# Designing a nanobody against peptide-methionine (R)-S-oxide reductase

The target is a bacterial peptide-methionine (R)-S-oxide reductase: MLFDEATEPPGSSELNHIKEDGTFICTACYLPLFEFEKKYESGTGWPSFYDVIAGRIGTKLDIKLIWPRKEYHCIRCGGHQGHVFSDGPINTTGLRYCNNGLALKFIPVGRVLPELRG

The starting nanobody, numbered sequentially along its chain, is: QVQLQESGGGLVQPGGSLRLSCAASGDTFSIYSAGWYRQSPGKQRELVATINLFGYTYHVYSVKGRFTISRENAKNAWYLQMNSLKPEDTGVYYCHAELVTIRGSWGQGTQVTVSS

Modelled complex:
């Protein structure tokens, strides 16, 4: 469907349950990509954000699927993150960055961000 | 930039029909997916139907078999034929376009009211 990101069941990611402030970093290279403040419940069963840390992602239109979608990836390492849609919360950016959950690690506020990897 | 304008909403009795139209202008070559969303009072805006640039369609379960999305590429327009309307279909209907740029485009909405 429009937001199928992985073979795992929707709602299976530990990131869906995060309720504390912190930073989500790229699993592959540790570049910070999202802050918790921008996370919201989209009803899709996947981690969702209405905004990204500026300049930290690249996008491309993925036309090879039956449903073309706008892919986004970590700008530093090129690692796939998920897809971005323009049906996000209207009183914010209007965007929904849907993440597969395995592409991010969460660092709670008060912990030191790890050094970039790779 | 892409601008969208809806038309075709109104008041109709249960079991009736309406046809919504969305006209797109501006950089219409940037549209790769088009659709309709609706918002009932007190609820979030929800997807109703989409059609992609290949002509594949998707309809949410609650409208499948009653609503049909279609497109007319020569006019940069898409439509929602709504049959067998029910009171639960009442809401503001918004046309929507996903663009190659990061942001999409929304129409301003057209009211559909299904009431006796």
């Amino acid at each position: 469907m429009l937001f199928d990101e992985a073979t795992e069941p929707p709602g299976s990611s530990e990131l869906n349950h995060i309720k504390e402030d912190g930073t989500f970093i790229c699993t592959a290279c540790y570049l910070p990509l999202f802050e918790f403040e921008k996370k919201y419940e989209s009803g899709t069963g996947w981690p969702s954000f209405y905004d990204v840390i500026a300049g930290r992602i690249g996008t491309k239109l993925d036309i090879k699927l039956i449903w073309p979608r706008k892919e986004y990836h970590c700008i530093r390492c090129g690692g796939h993150q998920g897809h971005v849609f323009s049906d996000g919360p209207i009183n914010t950016t209007g965007l929904r960055y849907c993440n597969n959950g395995l592409a991010l690690k969460f660092i709670p506020v008060g912990r030191v961000l790890p050094e970039l990897r790779g | 930039q892409v601008q969208l304008q809806e038309s075709g909403g109104g008041l109709v009795q249960p079991g009736g029909s309406l046809r919504l139209s969305c006209a797109a202008s501006g950089d219409t070559f940037s549209i790769y997916s088009a659709g309709w969303y609706r918002q009932s009072p007190g609820k979030q805006r929800e997807l109703v139907a989409t059609i992609n640039l290949f002509g594949y369609t998707y309809h949410v379960y609650s409208v499948k078999g009653r609503f049909t999305i279609s497109r007319e590429n020569a006019k940069n327009a898409w439509y929602l034929q709504m049959n067998s309307l029910k009171p639960e279909d009442t809401g503001v209907y918004y046309c929507h376009a996903e663009l190659v740029t990061i942001r999409g485009s929304w129409g301003q909405g057209t009211q559909v009211t299904v009431s006796s």

All structures and binding effects here are inferred by computation, not observed.

Round 1. After Tyr32Trp, Thr50Glu and Asn52Leu, the binder is predicted to bind far more loosely than the starting sequence, which remains the working design. In CDR1, the binder's Tyr32 rests against target Leu61, Pro68 and Lys70. In CDR2, Thr50 and Asn52 lie on target Trp67, and Asn52 also touches Pro68 and hydrogen-bonds to the Ile66 backbone. The variant has no reliable pose. Added bulk, a charge beside a tryptophan and a lost polar side chain are all possible causes.

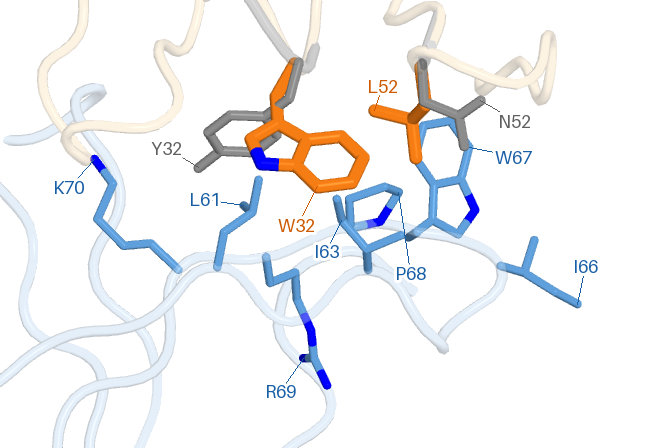
Tyr32Trp and Asn52Leu laid onto the earlier pose near target Leu61, Trp67 and Pro68, with old side chains gray, new ones orange and target residues blue. Throughout, dashed lines are the polar contacts of just the one model drawn; only those that persist from model to model count as bonds in the text.

Round 2. Under the Glu98Arg and Gly104Lys variant, interaction with the target is predicted to be strongly disfavoured. In CDR3, Glu98 sits against target Phe85 and Ser86, hydrogen-bonding to the serine's side chain and backbone, while Gly104 only grazes Ser86. No convincing complex emerges. Arginine cannot accept hydrogen bonds as glutamate does, and lysine may be too large here, but neither effect is isolated.

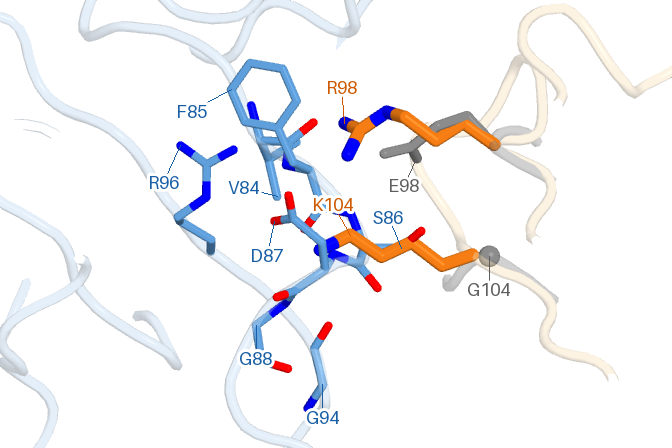
Glu98Arg and Gly104Lys laid onto the earlier pose near target Phe85, Ser86 and Asp87.

Round 3. In silico, Phe54Tyr, Leu99Gly and Val100Phe should sharply lower affinity for the target. The binder's Phe54, in CDR2, lies on target Pro68. In CDR3, the Leu99 backbone hydrogen-bonds to target Lys70, and Val100 brushes Leu61 and Lys70. The variant cannot be placed with confidence. A flexible glycine next to a bulky phenylalanine may unsettle the loop that holds Lys70.

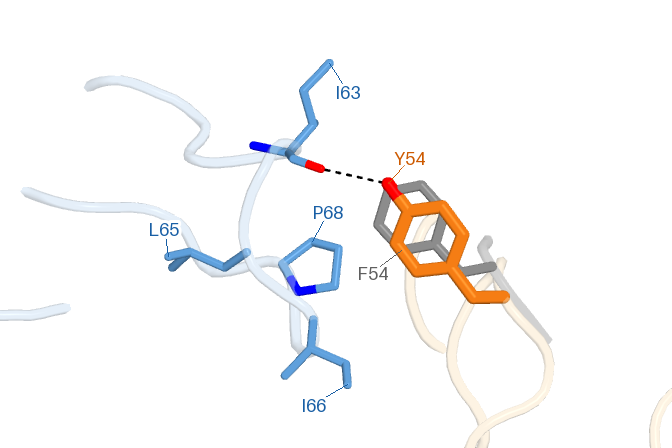
Phe54Tyr near target Ile66 and Pro68.

Round 4. The predicted outcome of Arg103Met is no real change in binding to the target. This CDR3 position trades a hydrogen bond to the backbone of target Thr93 for nonpolar contact with target Leu95, and the binder's Glu98 gains a salt bridge to target Lys70. Gains and losses seem to balance, so the arginine's hydrogen bond looks replaceable. The working design keeps Arg103.

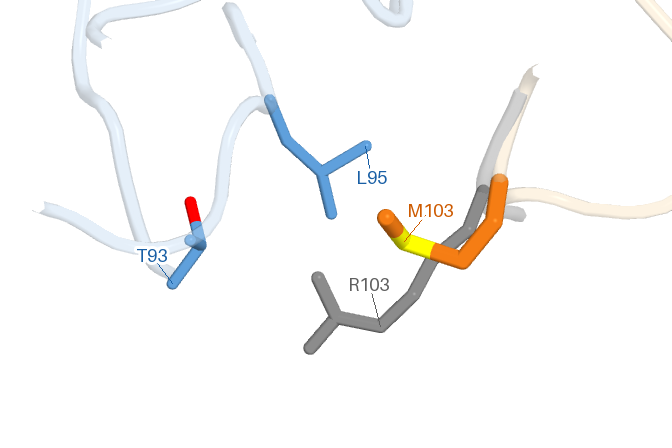
Arg103Met beside target Thr93 and Leu95.

Round 5. After Thr50Asn and Tyr58Gly, the binder is expected to bind more loosely, and neither mutation is kept. Both CDR2 residues originally lie against target Trp67. Asn50 maintains that contact, but Gly58, with no side chain, hardly reaches it. Losing the aromatic ring is the more obvious explanation, although the more polar residue at 50 may contribute.

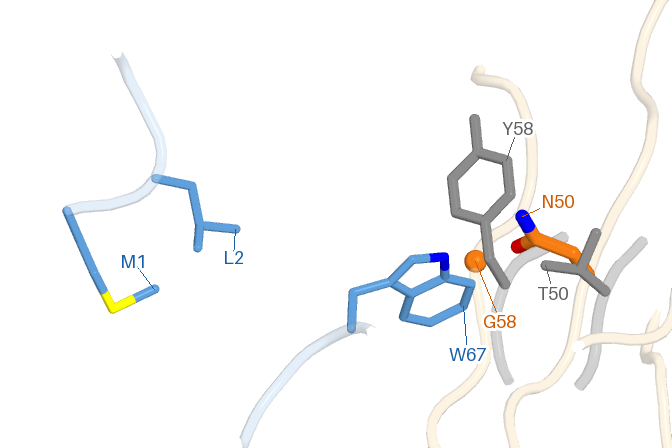
Thr50Asn and Tyr58Gly near target Met1, Leu2 and Trp67.

Round 6. With Tyr56Ile, Val100Ser and Ile102Phe, interaction with the target is expected to be heavily disfavoured. The binder's Tyr56, in CDR2, covers target Ile66 and Trp67. In CDR3, Ile102 fits against target Val84 and Leu95 while its backbone bonds to Lys70, and Val100 is marginal. No dependable pose is found. Two hydrophobic contacts are reshaped at once, and either could be responsible.

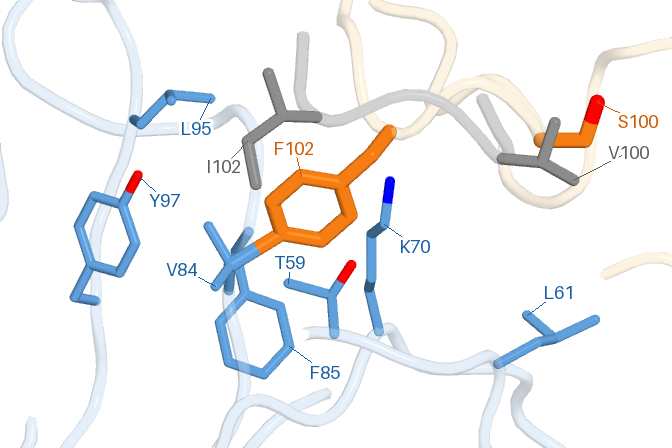
Ile102Phe and Val100Ser near target Lys70, Val84 and Leu95.

Round 7. In silico, Tyr32Pro should greatly lower affinity for the target. The tyrosine's contacts with target Leu61, Pro68 and Lys70 give way to no trustworthy pose. Proline has a short reach, lacks a backbone NH and restricts the chain, so it may both uncover this patch and distort CDR1.

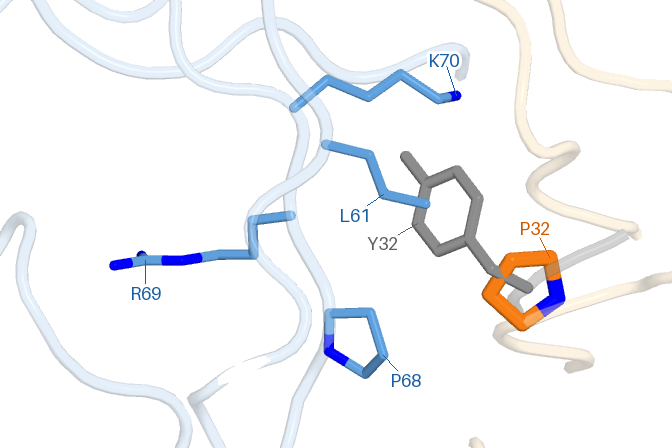
Tyr32Pro near target Leu61, Pro68 and Lys70.

Round 8. The computed outcome of Tyr58Asp is a large loss of binding to the target. The binder's Tyr58 lies against target Trp67, whereas the aspartate variant has no well-defined placement. This single mutation shows that position 58 matters to the prediction. A small charged group is presumably a poor substitute for a ring against the broad surface of a tryptophan.

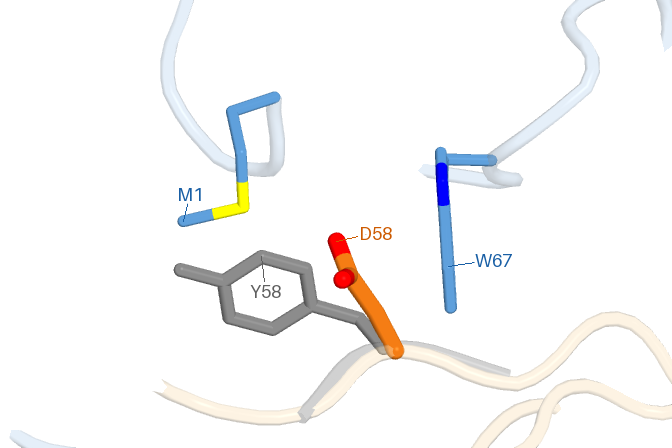
Tyr58Asp laid onto the earlier pose near target Met1 and Trp67.

Round 9. After Tyr56Ile, Val100Asn and Arg103Val, the binder is predicted to bind much more loosely. The mutations remove the ring over target Ile66 and Trp67, put a polar group near target Leu61, and remove the side chain that bonds to target Thr93. No credible pose results. Tyr56Ile also appears in round 6, which makes it a suspect, but both rounds change position 100 as well.

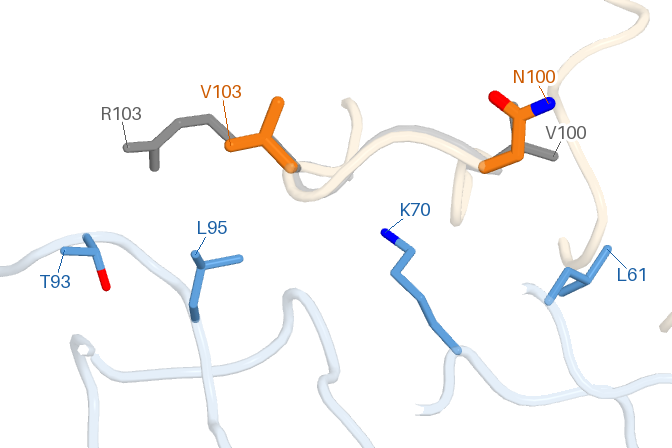
Arg103Val and Val100Asn near target Leu61, Lys70, Thr93 and Leu95.

Round 10. Under the Ile51Pro and Tyr58Leu variant, interaction with the target is predicted to be strongly disfavoured. The binder's Ile51 has no consistent target contact, while Tyr58 meets target Trp67. The modelled placement is unreliable. Proline could disrupt the strand leading into the CDR2 loop, so this round cannot tell us whether leucine alone would serve at 58.

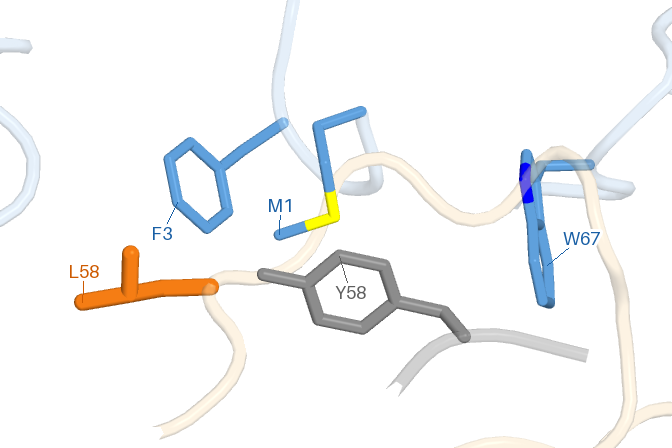
Tyr58Leu laid onto the earlier pose near target Met1, Phe3 and Trp67.

Round 11. In silico, Tyr32Leu should raise affinity for the target, and the variant becomes the working design. Leucine keeps the contact with target Leu61 but gives up those with Pro68 and Lys70, and the binder's Glu98 forms a salt bridge with Lys70. A compact hydrophobic side chain may suit Leu61 while leaving the lysine room, without proline's backbone constraint. The same bridge brings no net gain in round 4, so it is probably only part of the explanation.

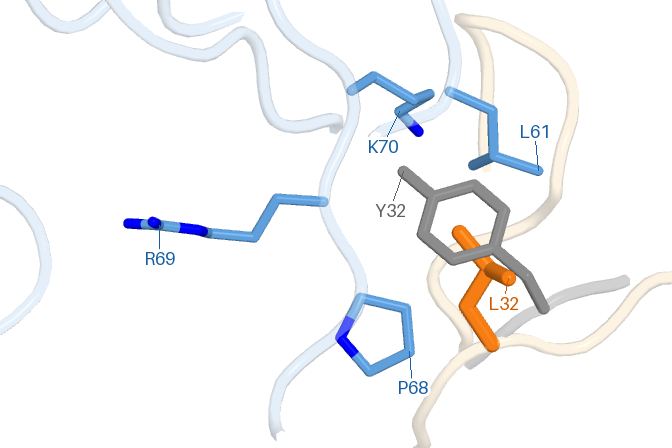
Tyr32Leu near target Leu61, Pro68 and Lys70.

Round 12. The expected outcome of Tyr58Phe, Ala97Val and Val100Ala is essentially unchanged binding, and the working design stands. Tyr58 now only skims target Met1 and Trp67, and Phe58 settles against Met1. The two CDR3 positions stay peripheral. Contact with target Pro68 passes from the binder's Asn52 to Leu32, and Glu98 comes near the like charge of target Asp87. The hydroxyl at 58 appears dispensable when the ring remains.

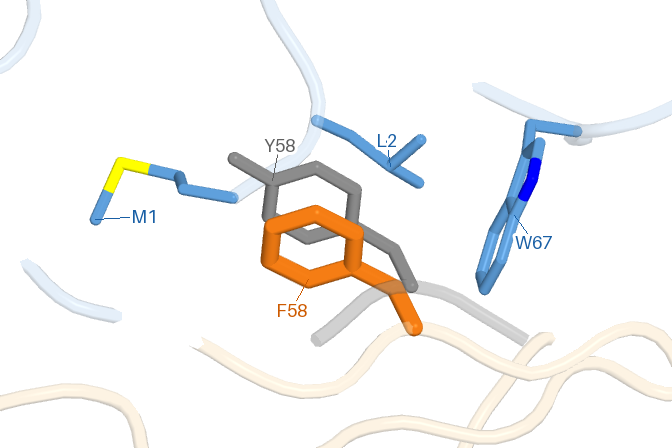
Tyr58Phe near target Met1, Leu2 and Trp67.

Round 13. After Leu32Gln, Thr50Trp and Ile51Leu, the binder is expected to bind far more loosely. Gln32 has only a glancing hold on target Leu61. Trp50 reaches target Leu2 as well as Trp67, and position 51 remains marginal. The binder's Gln44 gains a hydrogen bond to the target Glu41 backbone and His96 rests on target Ser86, but Asn52 and Phe54 leave target Pro68, and Glu98 leaves target Phe85. The bulky tryptophan may be displacing the binder.

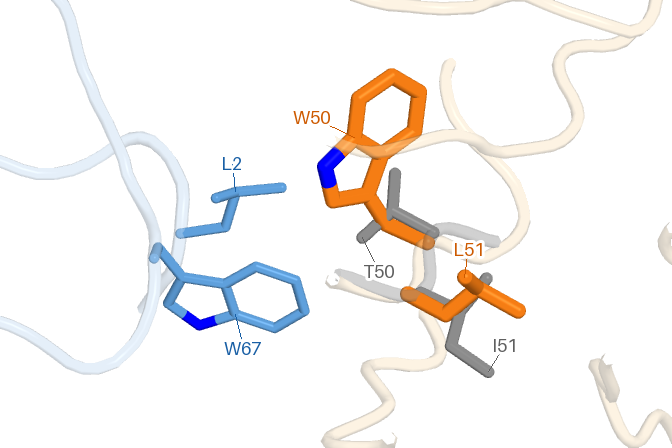
Thr50Trp and Ile51Leu beside target Leu2 and Trp67.

Round 14. With Leu32Gln alone, interaction with the target is predicted to be disfavoured. The polar glutamine only brushes target Leu61 and Pro68, which supports a hydrophobic role for Leu32. The binder's Asn52 and Phe54 lose target Pro68, and Tyr56 loses target Trp67. The drop is smaller than in round 13, suggesting that the mutations at 50 and 51 together add to that loss. Leu32 stays.

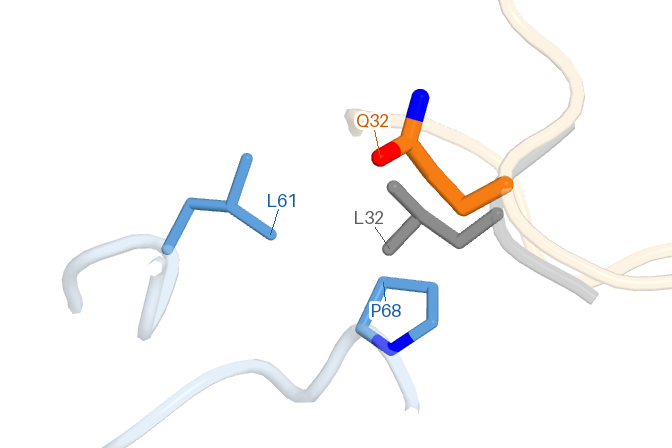
Leu32Gln near target Leu61 and Pro68.

Round 15. In silico, Phe29Ser, Ser33Tyr and Leu53Ile should raise affinity for the target, and all three enter the working design. In CDR1, Ser33 has no steady contact, whereas Tyr33 lies against target Phe3 and Trp67. Position 29 stays out of contact. In CDR2, Ile53 gives up the leucine's contact with target Pro68, which the binder's Leu32 now touches. The new aromatic packing is the likeliest benefit, though it is not tested alone. The CDR2 contacts lost in round 14 are lost here too, so they seem inessential.

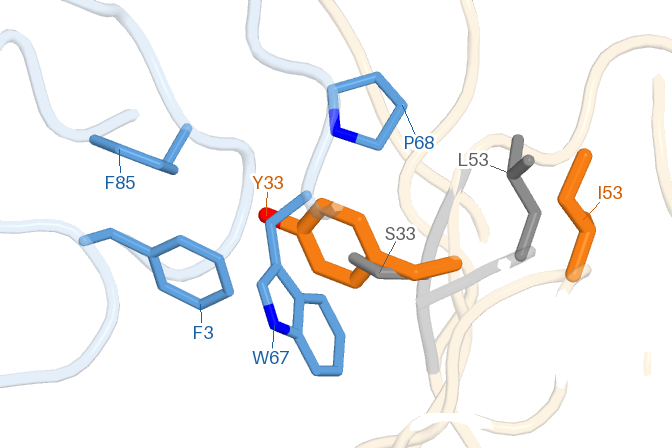
Ser33Tyr and Leu53Ile near target Phe3, Trp67 and Pro68.

Round 16. The predicted outcome of Thr50Leu and Thr57Pro is a gain in binding to the target, and both join the working design. Leu50 keeps the contact with target Trp67 and adds target Leu2, while position 57 only grazes Trp67 before and after. Trp50 reaches the same pair in round 13, so leucine's moderate size may matter as much as its hydrophobicity. Proline might also stiffen the end of CDR2, and the two effects cannot be separated.

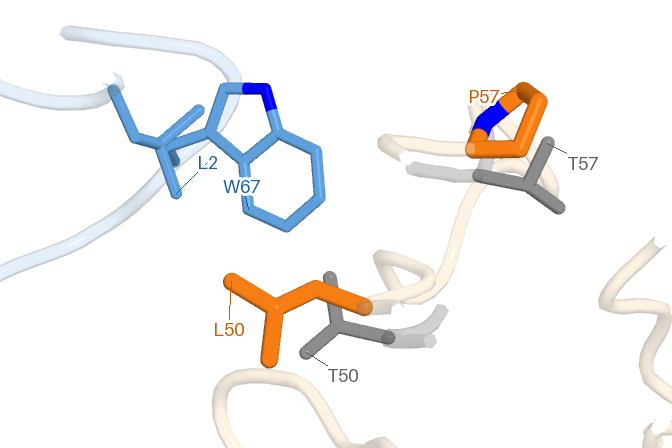
Thr50Leu and Thr57Pro beside target Leu2 and Trp67.

Round 17. After Pro57Phe, Ala97Ser and Arg103Ile, the binder is predicted to bind more loosely, so the working design is retained. Positions 57 and 97 stay marginal. Ile103 keeps the arginine's contact with target Leu95 but loses the bond to Thr93. The binder's Ile102 now leans on target Lys70 but loses its backbone bond to it, Glu98 no longer packs against that lysine, and Tyr58 leaves target Trp67. Since Met103 is tolerated, these wider shifts may matter more than the Thr93 bond.

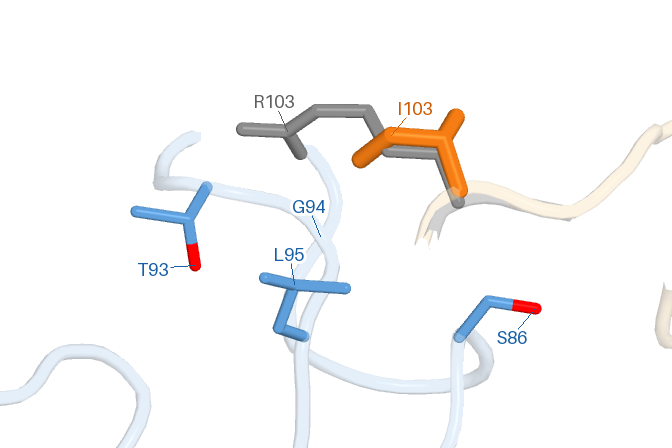
Arg103Ile near target Thr93 and Leu95.

The best design overall comes from round 16 and carries Phe29Ser, Tyr32Leu, Ser33Tyr, Thr50Leu, Leu53Ile and Thr57Pro. It is predicted to bind far better than the start, with moderate confidence in its modelled interface.

Its sequence is: QVQLQESGGGLVQPGGSLRLSCAASGDTSSILYAGWYRQSPGKQRELVALINIFGYPYHVYSVKGRFTISRENAKNAWYLQMNSLKPEDTGVYYCHAELVTIRGSWGQGTQVTVSS

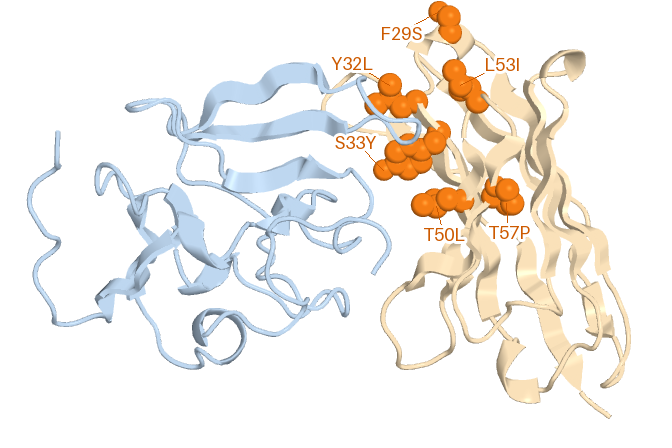
The final complex, with the target pale blue, the binder pale orange and side chains that differ from the start as orange spheres.

The predictions favour a binder that covers the target's hydrophobic surface around Trp67 and Pro68. They favour leucine at binder position 32 against Leu61 and Pro68, and an aromatic ring at 58 near Trp67. Tyrosine at 33, against Phe3 and Trp67, and leucine at 50, against Leu2 and Trp67, are supported only in combination with other mutations. The binder's Asn52 and Tyr56 hold the target's Ile66 through a backbone hydrogen bond and packing, respectively.

The rest of the modelled interface is more polar and keeps its starting residues. The binder's Glu98 pairs with target Lys70 and bonds to Ser86, as does His96. The backbone at binder positions 99, 101 and 102 also holds Lys70, while Ile102 supplies a hydrophobic side chain for target Val84 and Leu95. A long side chain, arginine or methionine, serves at 103. Framework residues Tyr37, Arg45 and Trp106 meet the target loop from Ser86 to Ile90, though none is varied here.

The predictions argue against proline or glutamine at 32 and aspartate at 58. With less certainty, because the mutations come in groups, they also discourage polar or very bulky residues at 50, removing the ring at 56, and placing positive charges at 98 and 104.